# Mutating a minibinder against a PaaI family thioesterase

The starting design is a 91-residue minibinder that rests a helix, a strand and its tail against a PaaI family thioesterase from Burkholderiales.

Target: MTQPDRAPEANPPSPWRVHAQSGLMGTLGPLMSRREPGGWAYAIELRDEHLNRAGMVHGGTLAALMDHALSTIAWDRAGRLPCVTVQLNMNFLGPSRAGQLLVARGRVDHESGSLIFLGGSLHADDVLVGSAQAIMKRLKARDPDGA

Starting binder: HSDEERVEVERRRMKNSDGKEVEVTITTRIRKDDDGNVEGDIEVESDELSESEIRYQLLKTAQKQMNKLGIDAFVEIEGNRLRMVRADDDQ

Backbone model:
């Protein structure tokens, strides 16, 4: 018998991967990721610790997850070479609250030289709450890759 | 025999989202075999945590275990229980 006992099934959504992560995303997390048909999704559970003093989810919380997602997407596109954030623009489009799952998604829109241009979105329980544009710079500038 | 199983039971008091002091019991079971496979189960017991608070406690406990073991893991949550299985490092 040269095949598994069962045929490949229609794939359910990938399970969330929880990351062993320290630093900012470990503090804001636990950070999760999941592969989806459109690419990777990155998530955190929103909690009271993510709120500002007015009881609204801090814009910095949204920006931190968005930066993580777009940085990881750029890093992968850049052949897993280091990248730095040149610009991150955030639009805060709607409210979010503790108890919701905050999910960031993104895509590469354009590449030109060492610059990678990305767009991204943030959803809280599947409701759009933010959008972003970013420019990342690939750091393999010590000499041009002759590939 | 080559498998290793550990069971940890933690009782602690914490404030829920309403600011009320509640008692929470967290039971963690981790099984590790000779091939480096890791499976885990976590259960959170409390009458007074919301579904999202229970979910956070499950995920945070899993993250603590993953940091201790030096791994990432796929997780599946059903009610007040989490199963986890070692995952390769990835995005």
């Amino acid at each position: 018998m040269t095949q598994p006992d069962r045929a490949p099934e229609a794939n359910p959504p990938s399970p969330w991967r929880v990351h062993a992560q320290s630093g900012l995303m470990g503090t804001l997390g636990p950070l999760m990721s999941r592969r989806e048909p459109g690419g990777w999704a990155y998530a955190i559970e929103l909690r009271d610790e993510h709120l500002n003093r007015a009881g609204m989810v801090h814009g910095g919380t949204l920006a931190a997850l968005m930066d993580h997602a777009l940085s990881t997407i750029a890093w992968d596109r850049a052949g897993r070479l280091p990248c730095v954030t040149v610009q991150l623009n955030m639009n805060f489009l709607g409210p979010s609250r503790a108890g919701q799952l905050l999910v960031a998604r993104g895509r590469v829109d354009h590449e030109s030289g060492s610059l990678i241009f990305l767009g991204g979105s943030l959803h809280a329980d599947d409701v759009l709450v933010g959008s972003a544009q970013a420019i990342m710079k690939r750091l393999k500038a010590r000499d041009p890759d002759g590939a | 025999h080559s498998d290793e199983e550990r069971v940890e039971v933690e009782r602690r008091r914490m404030k829920n989202s309403d600011g009320k002091e509640v008692e929470v019991t967290i039971t963690t079971r981790i099984r590790k075999d000779d091939d480096g496979n890791v499976e885990g189960d976590i259960e959170v017991e409390s009458d007074e945590l919301s579904e999202s608070e229970i979910r956070y406690q499950l995920l945070k406990t899993a993250q603590k275990q993953m940091n201790k073991l030096g791994i990432d893991a796929f997780v599946e949550i059903e009610g007040n229980r989490l199963r986890m299985v070692r995952a390769d490092d990835d995005q």

The binder's first helix lies across target A20, P30, M32, E45 and R47. Its fourth strand pairs with the backbone of target W16 and V18, and its tail reaches target W40, D76 and R80. All structures and outcomes here are computed, with no experiment to confirm them.

Each mutant is compared with the parent sequence, the best design so far. Residues belong to the binder unless marked as the target's.

## 1. F74W

Q: Strand residue F74 rests against target P15 and R17. How would F74W change the interaction?

A: It is predicted to weaken it. No reliable pose emerges, perhaps because tryptophan is too bulky here.

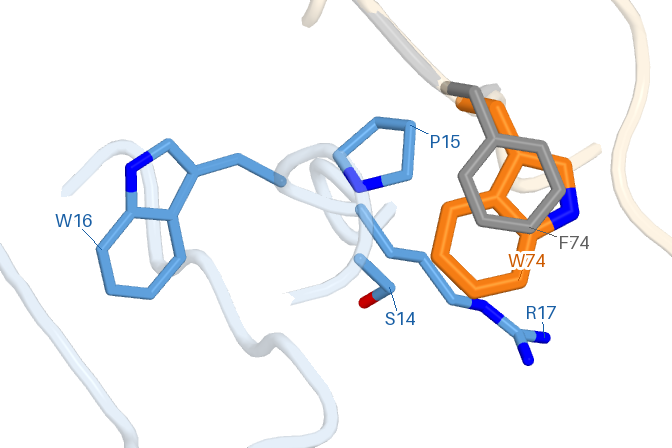
F74W beside target P15 and R17, with the old side chain gray, the new orange and the target's residues blue. In every panel, a dashed line is a polar contact in that particular model; the text follows the consensus of the predictions, so the two can differ.

## 2. M66R

Q: Helix residue M66 touches target V18 and A20. With M66R, would binding get stronger?

A: No, predicted binding stays about the same. Arginine only grazes target V18, H19 and A20, suggesting methionine's packing is dispensable.

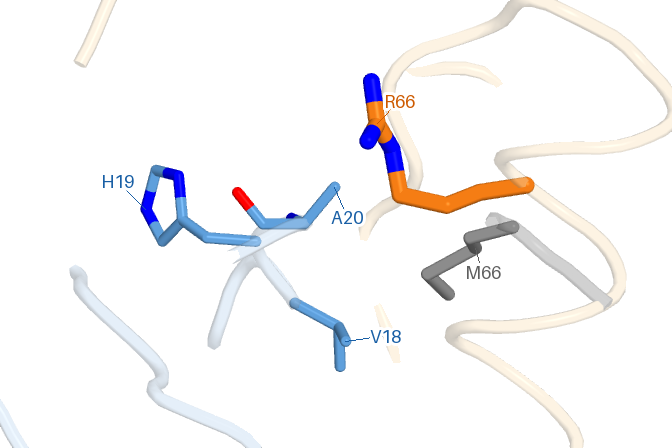
M66R beside target V18, H19 and A20.

## 3. D72N/D88R

Q: In the loops, D72 touches target R17 and hydrogen-bonds to target H19 and A20, while D88 brushes target R17. Does D72N/D88R improve affinity?

A: No, predicted affinity is steady. N72 keeps the backbone bond to target A20, and R88 finds no lasting partner.

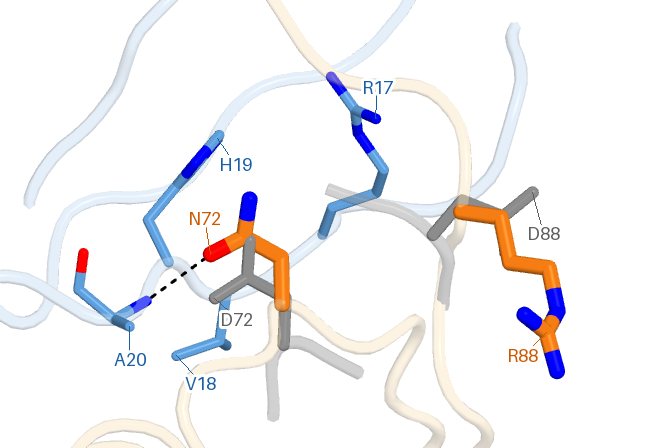
D72N/D88R with target R17 through A20.

## 4. Q63V

Q: Helix residue Q63 leans on target P30. Would you expect Q63V to loosen the hold?

A: No, the modelled hold is essentially unchanged. Valine also meets target P30, apparently enough in this parent sequence.

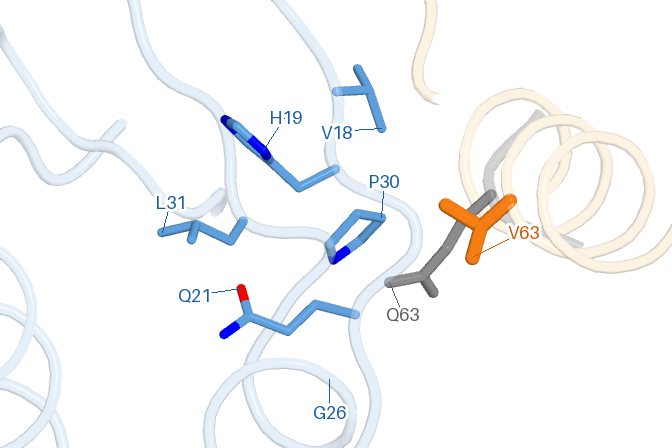
Q63V near target G26 and P30.

## 5. D72N

Q: Loop residue D72 contacts target R17, H19 and A20. Does D72N alone compromise binding?

A: No, it strengthens predicted binding and joins the parent sequence. The neutral amide retains hydrogen bonds to target H19 and A20, while Q63 gains one to the backbone of target G26, which may help. D88R seemingly cancels this benefit in mutant 3.

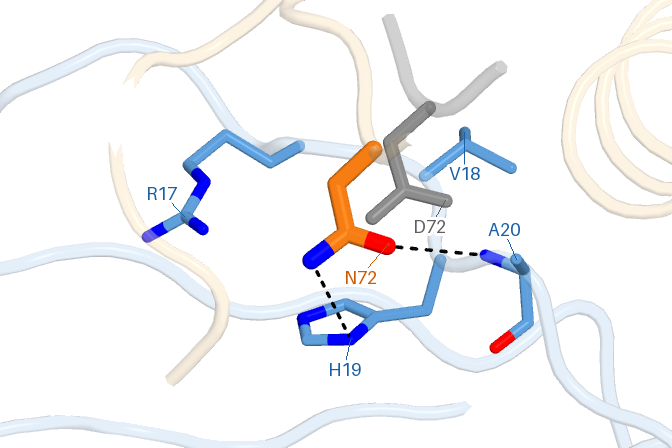
D72N beside target H19 and A20.

## 6. M66A/Q91R

Q: Helix residue M66 now touches target H19 and A20, and terminal Q91 meets target W40, Y42 and D76. What would M66A/Q91R do to the interaction?

A: It is predicted to strengthen it, and both mutations carry forward. A66 still touches target A20, and R91 forms a salt bridge with target D76, despite the nearby positive target R80. This comparison alone cannot divide the credit.

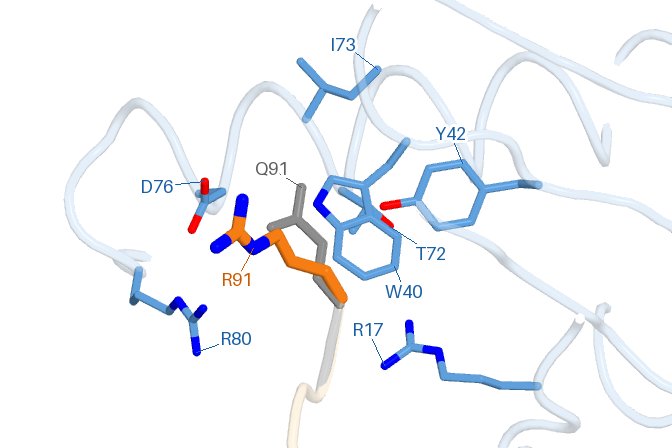
Q91R among target W40, Y42, D76 and R80.

## 7. A73E/D90E

Q: Strand residue A73 pairs with target V18, and tail residue D90 forms a salt bridge with target R80. Would a binder carrying A73E/D90E bind more strongly?

A: No, predicted binding is far weaker, with no dependable pose. A charge within the strand pairing may be costly, though either mutation could be responsible.

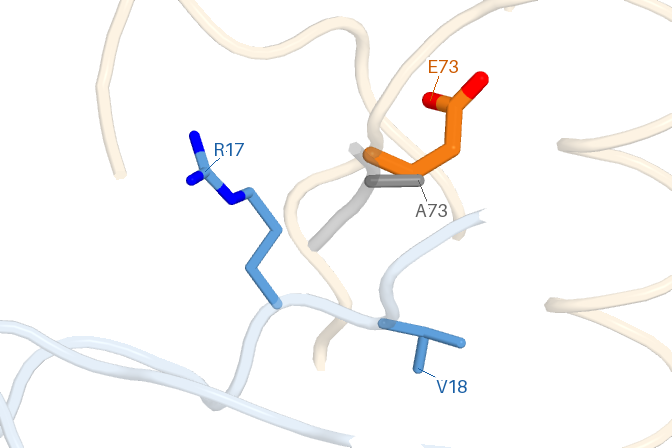
A73E beside target R17 and V18.

## 8. N72D/R91Q

Q: Loop residue N72 contacts target H19 and A20, and R91 pairs with target D76. Could you tell me whether N72D/R91Q improves affinity?

A: Computed affinity holds steady, and the parent sequence stays. D72 hydrogen-bonds to target H19, and Q91 to target Y42 and D76. This mutant differs from the start only by M66A, suggesting that alanine is useful by itself.

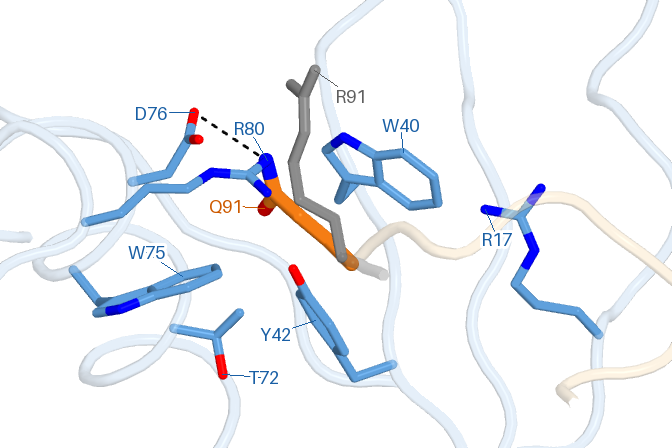
R91Q among target W40, Y42 and D76.

## 9. Y56E/N67V

Q: On the helix, Y56 lies against target P30 and R47, and N67 meets target A20 and Q21. Should Y56E/N67V loosen the hold?

A: No, the predicted hold is about the same. E56 forms a salt bridge with target R47 but nears the negative target E49, while V67 loses a hydrogen bond to target Q21. Gains and losses may cancel.

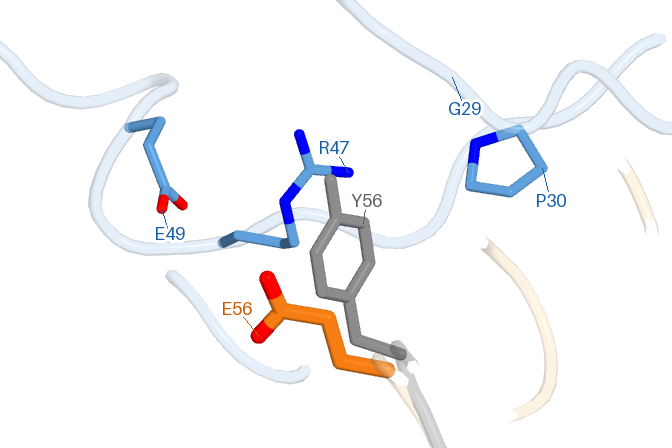
Y56E near target P30, R47 and E49.

## 10. V75L

Q: Strand residue V75 pairs with the backbone of target W16 and touches target V18. Tell me if V75L compromises binding.

A: Yes, predicted binding suffers. Leucine makes the same contacts, so these do not explain the loss.

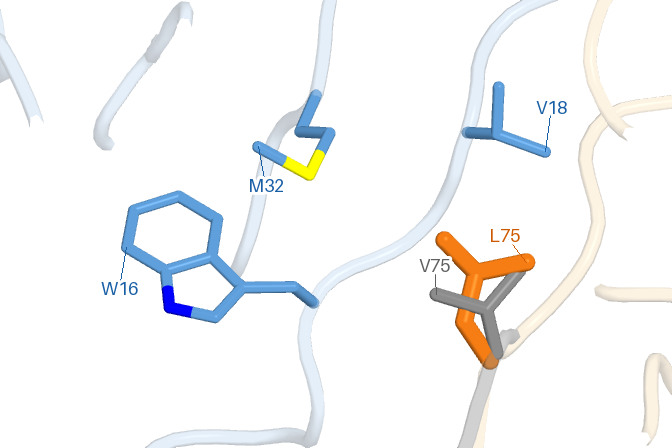
V75L near target W16, V18 and M32.

## 11. A73L/D89E

Q: Strand residue A73 pairs with target V18, while tail residue D89 contacts target R17 and W40. How would A73L/D89E alter the interaction?

A: It is expected to strengthen it, and both mutations are kept. L73 preserves the backbone pairing, and the longer E89 reaches target R80. That salt bridge may help, but neither mutation is tested alone.

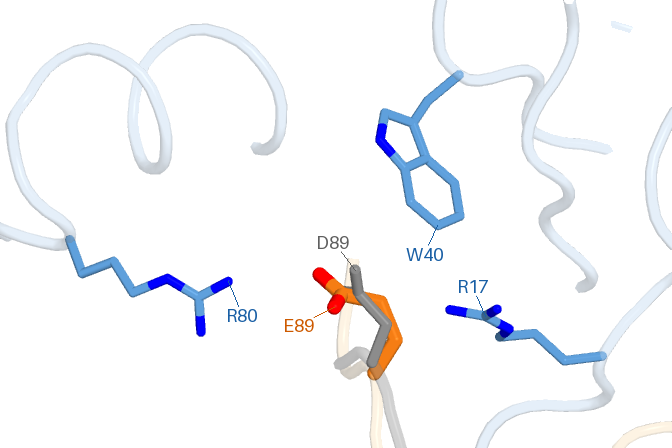
D89E among target R17, W40 and R80.

## 12. F74L

Q: Strand residue F74 sits against target P15 and R17. If the binder carried F74L, would binding strengthen?

A: No, it weakens greatly in the prediction. Leucine loses target P15, the pose shifts, and R55 gives up its salt bridge with target E45. Since tryptophan also fares poorly, phenylalanine's particular shape may keep the strand aligned.

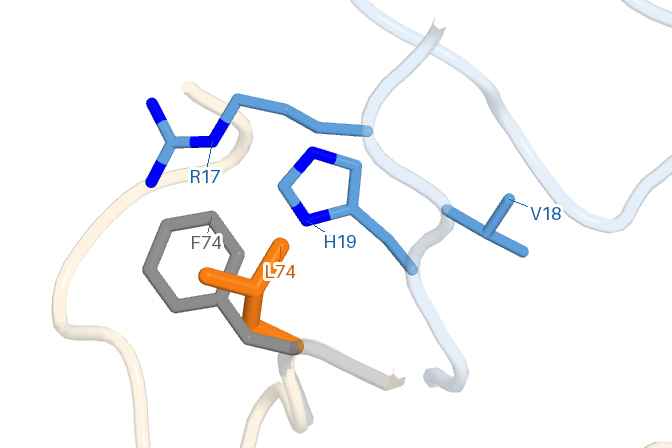
F74L near target R17, V18 and H19, with the old binder laid onto the new pose.

## 13. V75L

Q: V75 still contacts target W16 and V18, now with L73 nearby. Does V75L improve affinity in this setting?

A: No, predicted affinity drops sharply. L75 keeps those contacts, and L73 now leans on target V18 too. Crowding is possible, but the contacts give no clear cause.

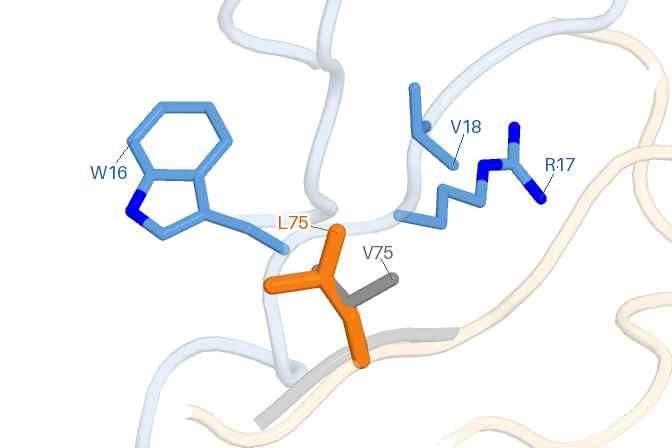
V75L beside target W16, R17 and V18.

## 14. Q63S

Q: Helix residue Q63 hydrogen-bonds to the backbone of target G26 and touches target P30. Would you expect Q63S to loosen the grip?

A: Yes, the modelled grip loosens. Serine bonds to the backbone of target H19 instead, and K60 loses target G26 and P30. Serine may be too short to support this patch.

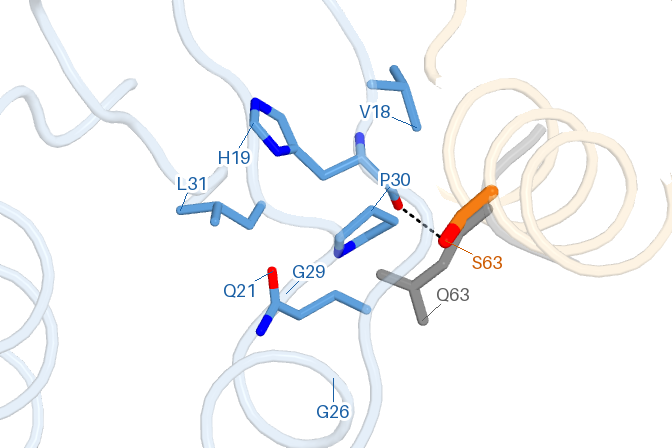
Q63S near target H19, G26 and P30.

## 15. I71A

Q: Loop residue I71 only skims target A20. Does I71A compromise binding?

A: No, predicted binding strengthens, and I71A enters the parent sequence. Alanine is just as peripheral, so the contacts leave the gain unexplained.

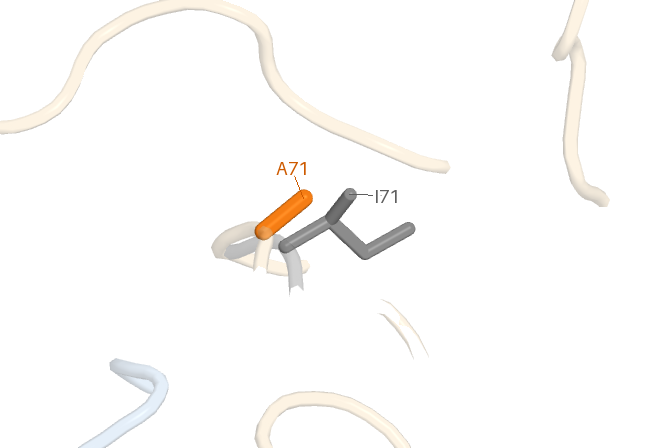
I71A, with no target residue close enough to draw.

## 16. A66L

Q: Helix residue A66 rests on target A20. How would A66L affect the interaction?

A: It is predicted to weaken it severely, leaving no trustworthy pose. Methionine and arginine fit here in earlier designs, so leucine's branching may matter more than its size.

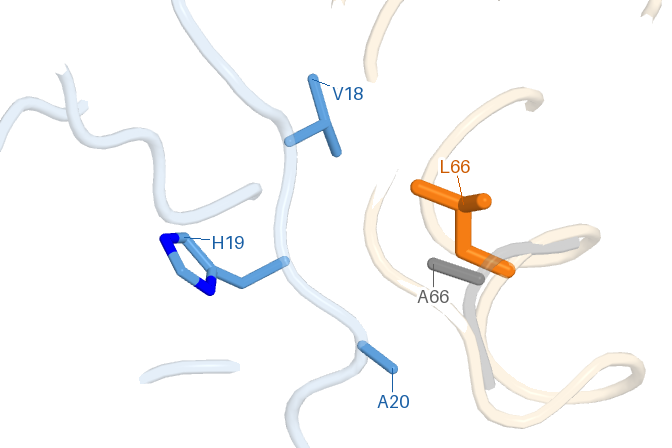
A66L beside target V18, H19 and A20.

## 17. A87I

Q: Tail residue A87 touches target R17. Would binding get stronger with A87I?

A: No, computed binding is much weaker. Isoleucine keeps that contact, but E89 loses target R17, W40 and R80, suggesting the added bulk displaces the tail.

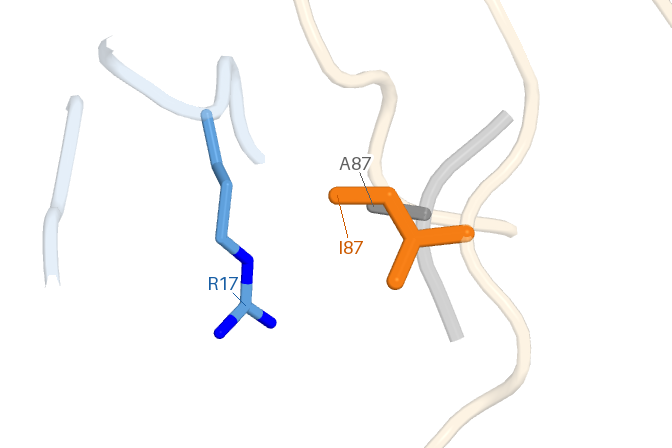
A87I beside target R17.

## 18. Q63I

Q: From the helix, Q63 engages target G26 and P30. Can you say whether Q63I improves affinity?

A: Predicted affinity falls steeply, and the binder's placement becomes uncertain. Isoleucine's side chain cannot hydrogen-bond to target G26. That may matter now, whereas valine is tolerated in the starting design, which lacks this bond.

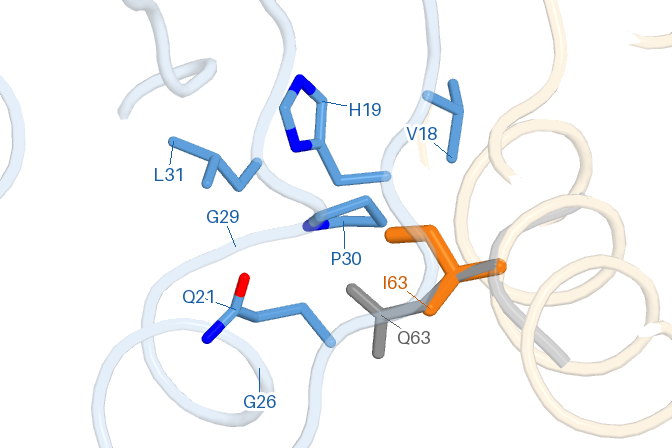
Q63I near target G26 and P30, with the mutant laid onto the earlier pose.

## 19. L59K/L73F

Q: Helix residue L59 nestles among target P30, M32 and E45, and strand residue L73 pairs with target V18. Would L59K/L73F loosen the hold?

A: Yes, the predicted hold loosens greatly, with no convincing pose. Lysine may bring charge into a largely nonpolar patch, or phenylalanine may crowd the strand; the effects are not separated.

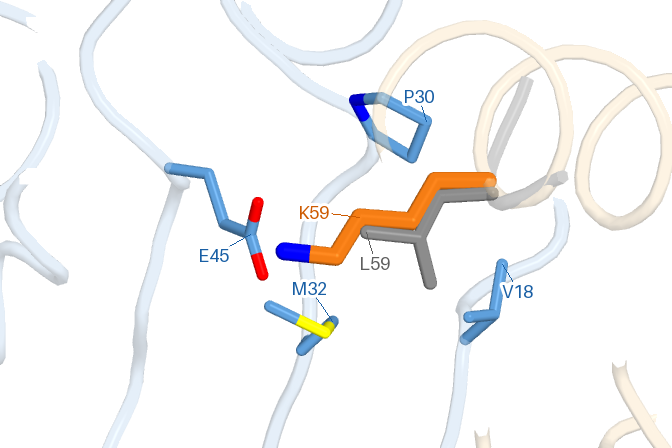
L59K near target P30, M32 and E45, with the mutant laid onto the earlier pose.

## What this target wants from a binder

The best design carries M66A/I71A/D72N/A73L/D89E/Q91R. Its interface is confidently modelled, and it is predicted to bind far better than the start.

Final binder: HSDEERVEVERRRMKNSDGKEVEVTITTRIRKDDDGNVEGDIEVESDELSESEIRYQLLKTAQKQANKLGANLFVEIEGNRLRMVRADEDR

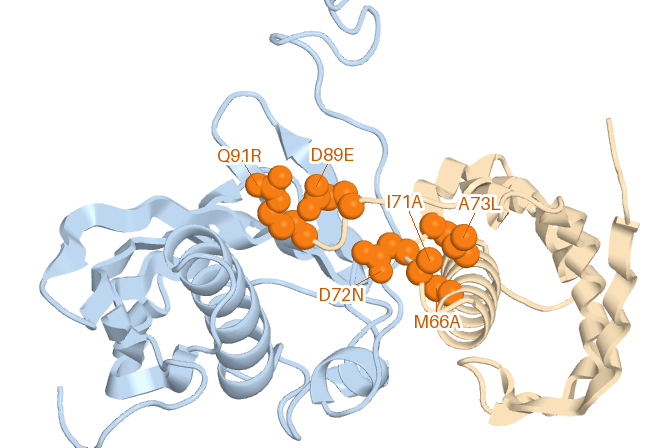
The final complex, with the target pale blue, the binder pale orange and the changed side chains as orange spheres.

The predictions favor a strand paired with the backbone of target W16 and V18, carrying phenylalanine at 74 and valine at 75. Leucine is accepted at 73, and the preceding loop benefits from alanine at 71 and, in some settings, asparagine at 72.

On the helix, they favor keeping nonpolar L59 against target P30 and M32, glutamine at 63 to reach target G26, and alanine at 66 against target A20. R55 complements the charge of target E45. The favored tail keeps position 87 small, offers acidic E89 and D90 to target R80, and meets target D76 with arginine or glutamine at 91.

The predictions argue against tryptophan or leucine at 74, leucine at 66 or 75, serine or isoleucine at 63, and isoleucine at 87. Charges at 59 and 73 also look risky, though that evidence comes only from paired mutations.